# Reading a minibinder's interface, mutant by mutant

The starting design is a 73-residue helical minibinder, modelled with its first and third helices against a VOC family protein from Tessaracoccus. All structures and binding effects here are predicted by computation, and none is measured.

Target sequence: MRLTTTLWFATEAEQAAARYVEVFGGAAPQIHRGPDGSALVVEFTVLGCHFTAMNGARVAPSEAISFQVPCDTQEQIDTFSDALIGEAGEQQACGWLRDQFGISWQILPAELPTLMADPDWGPHVMKELLTMRRIELRRLLAAGHVE

Starting design: GLSMGQKIYIGGMMLVNLARLFDKREKLGGEEDEEEDKAIKSLKKDIKKFMKDIAKETGSDEFKDFVDEFVAQ

Binder helix 1 runs from the target's Pro119, past Met126 and Trp96, to a polar area around Glu90 and Arg133. Helix 3 lays three phenylalanines along target Pro123, Met126, Lys127 and Leu130. Every change is made in the binder, and this design is the first running best.

## 1. What do p.Gly5Trp, p.Tyr9Met and p.Phe63Met do together?

Binder Gly5 grazes target Met116 and Ala117, Tyr9 rests on target Pro113 and Met116, and Phe63 covers target Pro123 and Met126. The mutant ranks far worse, with no reliable placement on the target. Added bulk or the loss of either aromatic ring could be responsible.

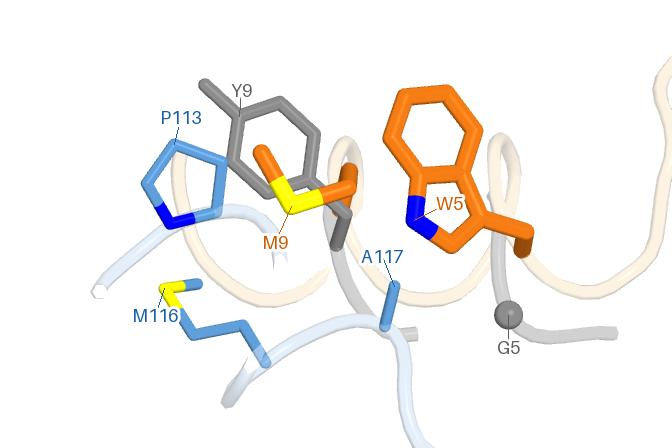
Changes p.Tyr9Met and p.Gly5Trp near target Pro113, Met116 and Ala117, with old side chains gray, new ones orange and target residues blue. These views use one predicted model apiece and draw its polar contacts as dashes; the discussion ignores those that don't recur across predictions.

## 2. How does p.Met13Arg fare?

Binder Met13, in helix 1, just reaches target Met116. Arginine is computed to be unfavorable, and the docking becomes uncertain. A charge may be poorly accommodated beside that nonpolar side chain.

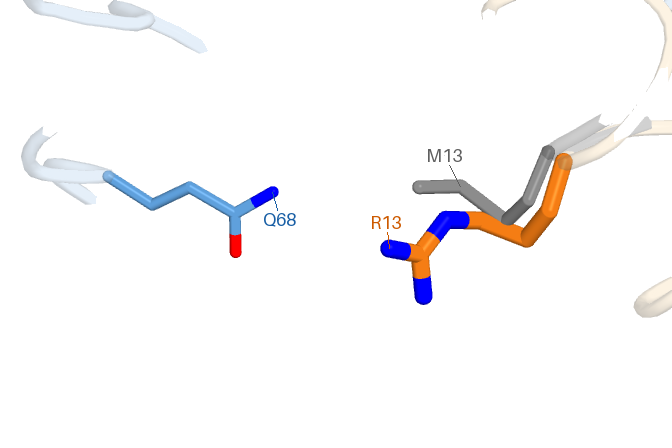
The p.Met13Arg change with target Gln68.

## 3. What happens with p.Phe63Arg and p.Phe66Asp?

The two helix 3 rings cover target Pro123, Met126, Lys127 and Leu130. This pair ranks far worse and yields no convincing complex. Charged groups are costly to pull out of water, and probably make poor substitutes on a largely hydrophobic surface.

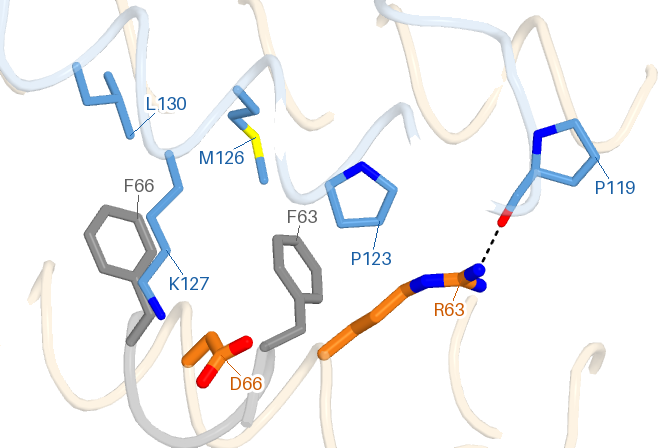
Changes p.Phe63Arg and p.Phe66Asp near target Pro123, Met126, Lys127 and Leu130.

## 4. Where do p.Gly12Ser, p.Arg20Glu and p.Phe63Val lead?

Binder Gly12 skims target Met116 and Met126, while Phe63 lies on target Pro123 and Met126. Binder Arg20 leans on target Trp96 and hydrogen-bonds to the backbone of target Glu63. The combination is computed to be strongly unfavorable, its position unresolved. Glutamate may repel target Glu63, and valine may leave a gap, but neither is tested alone.

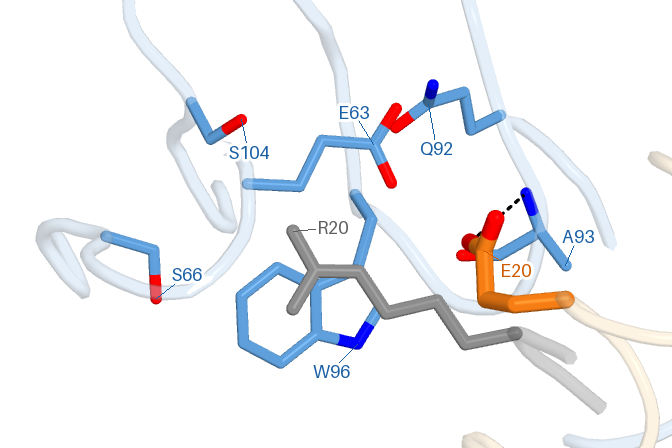
The p.Arg20Glu change among target Glu63, Gln92, Ala93 and Trp96.

## 5. What does p.Phe70Trp do?

Binder Phe70, late in helix 3, sits against target Leu130. Tryptophan ranks worse, and no dependable arrangement emerges. Its double ring may be the wrong size or shape for this spot.

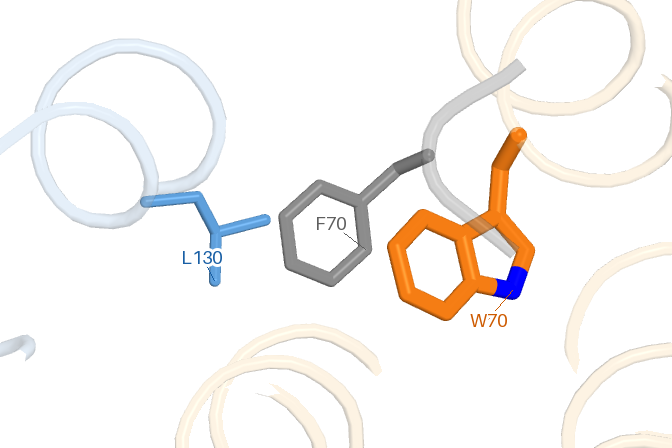
The p.Phe70Trp mutant laid onto the earlier design's pose, beside target Leu130.

## 6. How do p.Gly5Leu, p.Ile8Val and p.Arg20Phe combine?

Binder Gly5 lies near target Met116 and Ala117, Ile8 meets target Pro119, Gly122 and Pro123, and Arg20 engages target Glu63 and Trp96. The mutant ranks far worse and cannot be placed with confidence. Valine's shorter reach and phenylalanine's lack of a side-chain hydrogen bond donor may both contribute, as may the leucine.

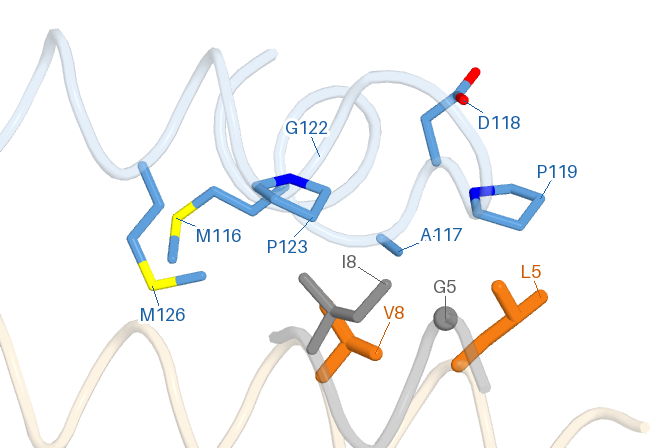
Changes p.Ile8Val and p.Gly5Leu near target Ala117, Pro119, Gly122 and Pro123.

## 7. What about p.Gly5Leu alone?

Binder Gly5 has no side chain and only brushes target Met116 and Ala117. Leucine is computed to be unfavorable, though less so than the triple change, and the docking is again unclear. A branched, nonpolar group may sit badly near target Asp118.

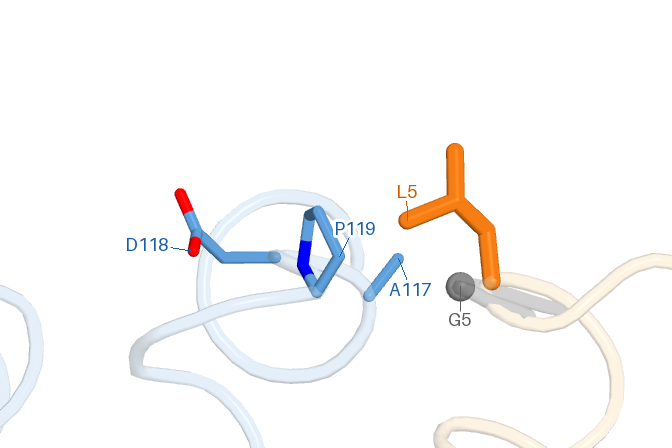
The p.Gly5Leu change beside target Ala117, Asp118 and Pro119.

## 8. What comes of p.Gln6Glu and p.Ile8Tyr?

Binder Gln6 has no lasting partner on the target, whereas Ile8 touches target Pro119, Gly122 and Pro123. The pair ranks better and becomes the running best. Binder Tyr8 rests on both prolines, and Glu6 stays out of the interface. Aromatic rings often stack well on proline, a plausible explanation, although the two changes are not separated.

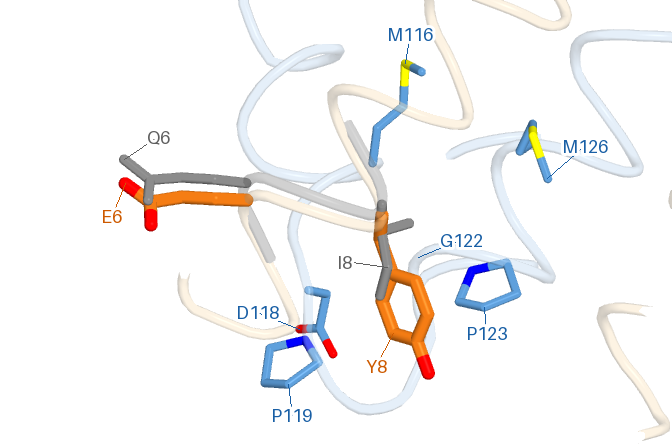
Changes p.Ile8Tyr and p.Gln6Glu with target Pro119, Gly122 and Pro123.

## 9. How do p.Tyr9His, p.Gly12Lys and p.Lys24Asp fare?

Binder Tyr9 contacts target Pro113 and Met116, Gly12 faces target Met116 and Met126, and Lys24 forms a salt bridge with target Glu63. The result ranks far worse, without a trustworthy pose. Lysine may crowd the methionines, histidine offers less nonpolar surface, and aspartate could turn attraction into repulsion.

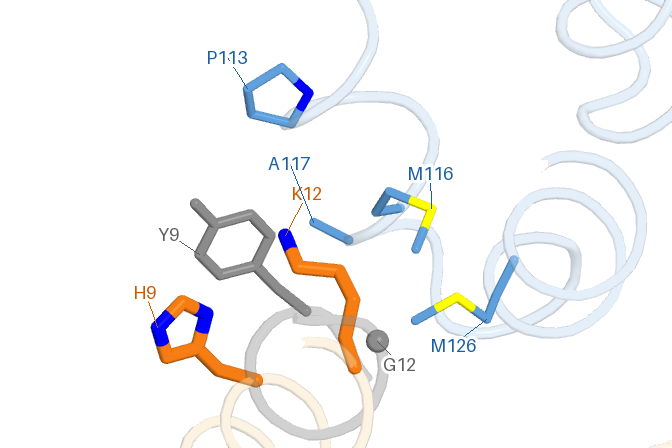
Changes p.Gly12Lys and p.Tyr9His near target Pro113, Met116, Ala117 and Met126.

## 10. What follows from p.Tyr9Asn, p.Ala19Leu and p.Lys27His?

Binder Tyr9 covers target Pro113 and Met116, Ala19 grazes target Ala93, Cys94 and Leu130, and Lys27 pairs with target Glu90. This set is computed to be strongly unfavorable, and its contacts cannot be read reliably. Lost ring packing, crowding by leucine and a lost salt bridge are all candidates.

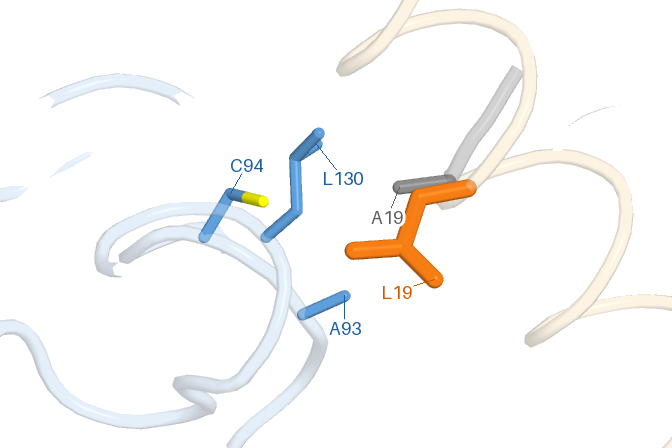
The p.Ala19Leu change among target Ala93, Cys94 and Leu130.

## 11. What does p.Phe63Tyr do?

Binder Phe63 lies across target Pro123 and Met126, and tyrosine adds only a hydroxyl. The mutant ranks far better and is carried forward. The ring keeps the same partners, while binder Met13 settles against target Met116. These contacts do not explain so large a gain.

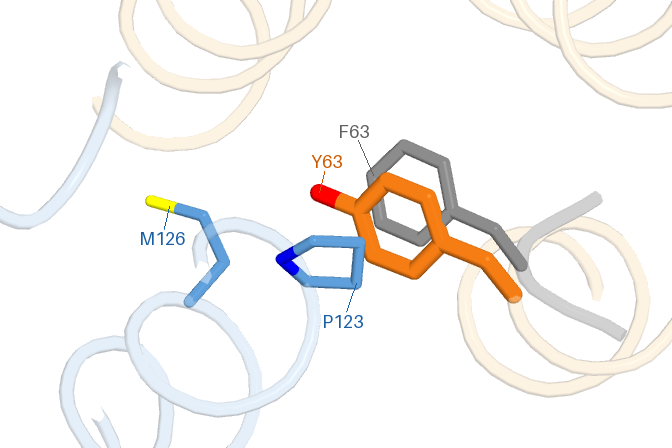
The p.Phe63Tyr change beside target Pro123 and Met126.

## 12. Where does p.Gly5Arg rank?

In the running best, binder Gly5 scarcely reaches target Ala117 and Pro119. Arginine ranks about the same and is not kept. It packs against both, and binder Tyr8 gains target Ala117. However, binder Tyr9 loses target Met116 and binder Val16 loses target Cys94, so the effects may cancel.

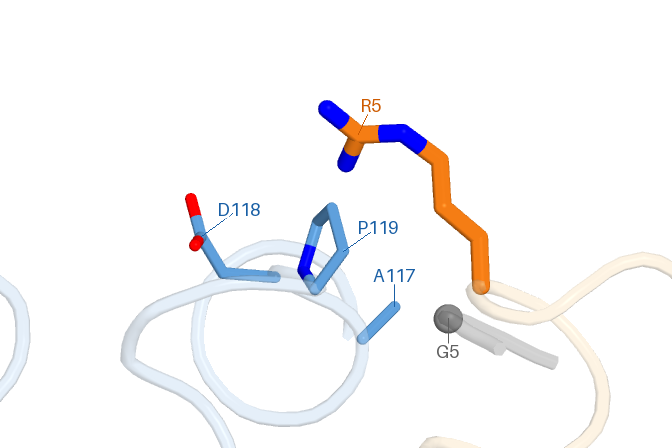
The p.Gly5Arg change near target Ala117, Asp118 and Pro119.

## 13. How does p.Gly12Asn compare?

Binder Gly12 makes only glancing contact with target Met116 and Met126. Asparagine is computed to be roughly neutral, so the running best stands. It touches both methionines and hydrogen-bonds to the Met116 backbone, and binder Tyr8 gains target Ala117. Possibly offsetting this, binder Tyr9 leaves target Met116, and binder Arg20 loses its hydrogen bond to target Glu63.

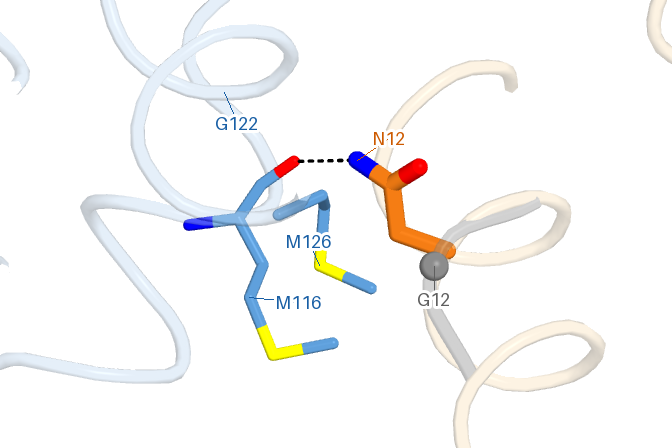
The p.Gly12Asn change with target Met116, Gly122 and Met126.

## 14. What happens with p.Gly5Met and p.Gly12Tyr?

Binder Gly5 skims target Ala117 and Pro119, and Gly12 skims target Met116 and Met126. Replacing both ranks far worse and leaves the binding mode uncertain. Tyrosine may overfill a space that accepts asparagine, though methionine could share the blame.

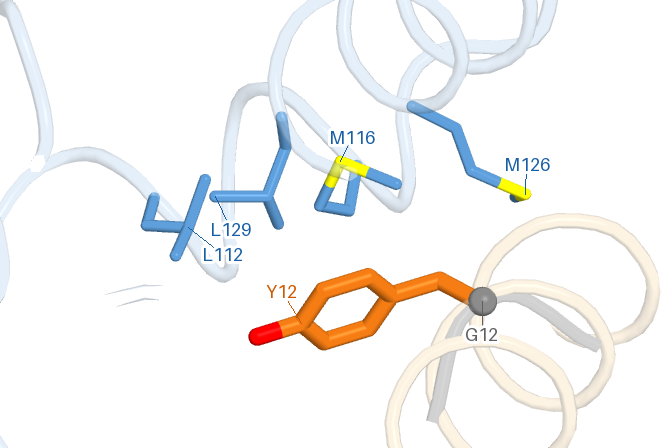
The p.Gly12Tyr change among target Leu112, Met116, Met126 and Leu129.

## 15. What do p.Met4Gln, p.Glu32Asp and p.Tyr63Phe do together?

Binder Met4 brushes target Pro119, Glu32 sits in a loop without a steady target contact, and Tyr63 covers target Pro123 and Met126. The trio is computed to be strongly unfavorable. Binder Gln4 and Asp32 behave like their predecessors, but Phe63 retains only target Pro123. Binder Tyr9 also loses target Ala117, and Arg20 its hydrogen bond to target Glu63. Given mutant 11, the missing hydroxyl is the likeliest cause.

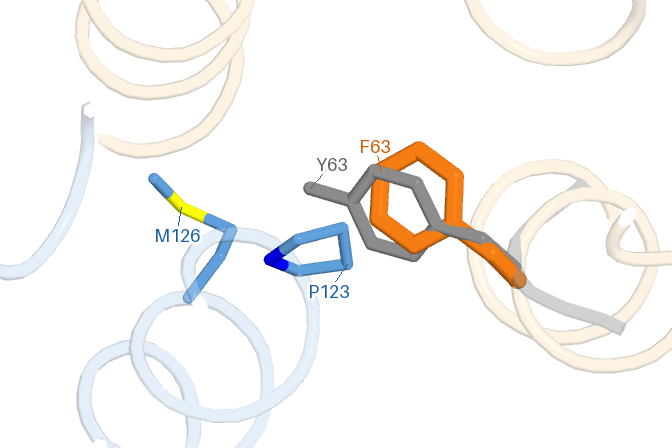
The p.Tyr63Phe change beside target Pro123 and Met126.

## 16. What about p.Phe66Tyr?

Binder Phe66 rests on target Lys127 and Leu130. The ranking is essentially unchanged, and phenylalanine stays. Tyrosine keeps both partners, suggesting that the ring does the work here.

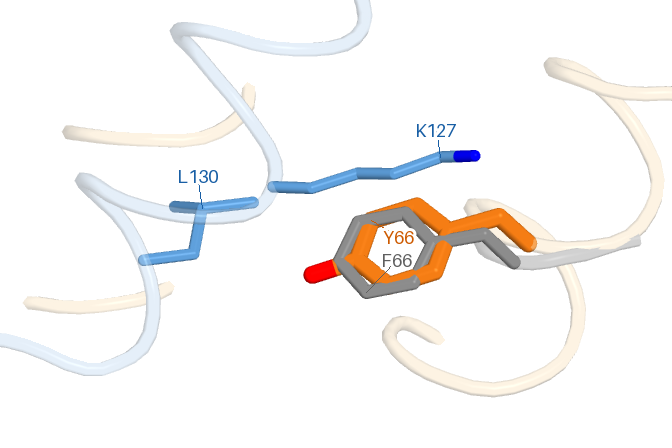
The p.Phe66Tyr change against target Lys127 and Leu130.

## 17. How do p.Gly5Arg, p.Gly12Asn and p.Glu36Leu combine?

The binder's two glycines lightly touch target Ala117, Pro119, Met116 and Met126, while its Glu36, in helix 2, has no regular target partner. The mutant ranks better, and all three changes join the running best.

Binder Arg5 lies on target Ala117 and Pro119 and forms a salt bridge with target Asp118. Binder Asn12 meets both methionines and hydrogen-bonds to the target's Met116 backbone. Each was neutral alone, so the gain may come from their combination or from binder Leu36, which stays off the interface but might stabilize its helix.

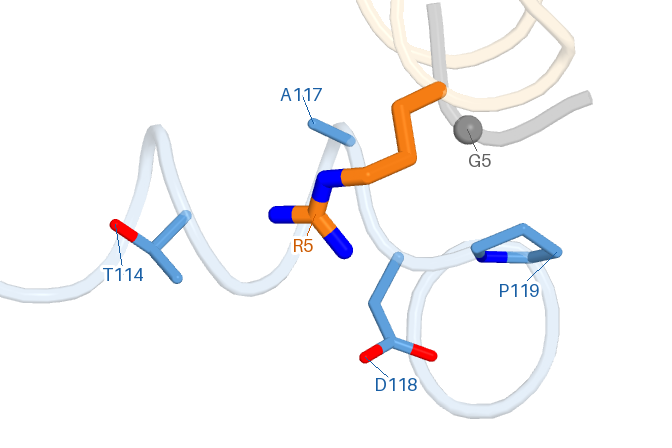
The p.Gly5Arg change with target Thr114, Ala117, Asp118 and Pro119.

## 18. What comes of p.Arg20Met and p.Tyr63Phe?

Binder Arg20 now forms a salt bridge with target Glu63 and leans on target Trp96, while Tyr63 covers target Pro123 and Met126. This pair ranks far worse. Binder Met20 touches target Gln92 and Trp96 without the salt bridge, Phe63 keeps both partners, and Asp23 loses its hydrogen bond to target Ala93. The lost charge may matter, but removing the hydroxyl could alone account for the drop.

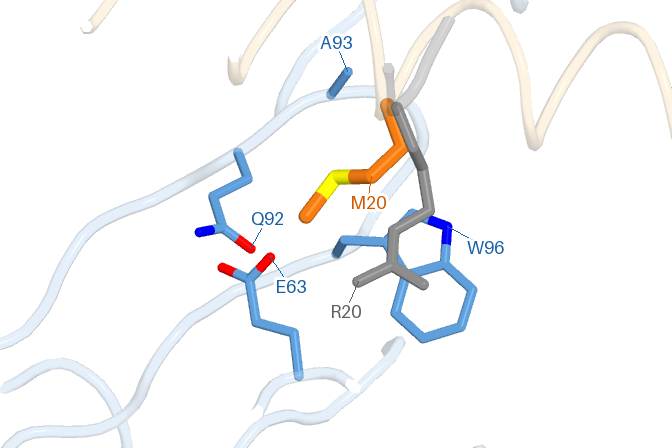
The p.Arg20Met change among target Glu63, Gln92, Ala93 and Trp96.

## 19. Where does p.Arg5Lys rank?

Binder Arg5 contacts target Ala117 and Pro119 and pairs with target Asp118. Lysine ranks about level, so arginine remains. Lysine touches only Pro119, which suggests that the salt bridge is dispensable.

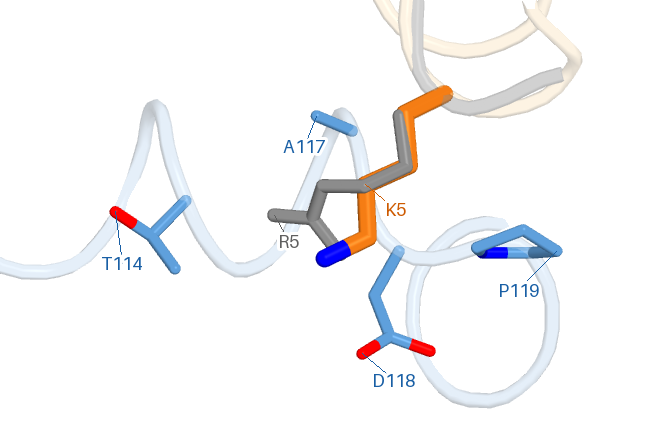
The p.Arg5Lys change near target Thr114, Ala117, Asp118 and Pro119.

## What does this target want from a binder?

The best design overall is mutant 17, which ranks far better than the start and has a confidently predicted interface. It carries p.Gly5Arg, p.Gln6Glu, p.Ile8Tyr, p.Gly12Asn, p.Glu36Leu and p.Phe63Tyr.

Final design: GLSMREKYYIGNMMLVNLARLFDKREKLGGEEDEELDKAIKSLKKDIKKFMKDIAKETGSDEYKDFVDEFVAQ

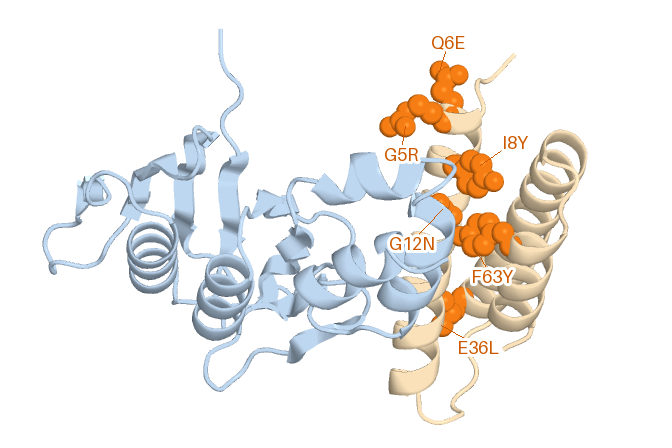
The whole final complex, with the target pale blue, the binder pale orange and side chains that differ from the start as orange spheres.

On binder helix 3, the predictions favor an aromatic stripe along target Pro123, Met126, Lys127 and Leu130. Tyrosine at binder position 63 is the clearest single preference. Position 66 accepts phenylalanine or tyrosine, and 70 prefers phenylalanine to tryptophan.

On helix 1, the favored design sets Tyr8 and Tyr9 against target prolines, followed by nonpolar Met13, Leu15 and Val16. Binder position 5 accepts glycine or a long, positive side chain, and position 12 takes glycine or asparagine. Farther along, the modelled charges are complementary: binder Arg20 and Lys24 meet target Glu63, binder Asp23 meets target Arg133, and binder Lys27 meets target Glu90.

The predictions argue directly against leucine at binder position 5 and arginine at 13. With less certainty, because the changes come in groups, they also discourage charges at 63 and 66, acids at 20 and 24, replacing Tyr9, and bulky side chains at 12 and 19.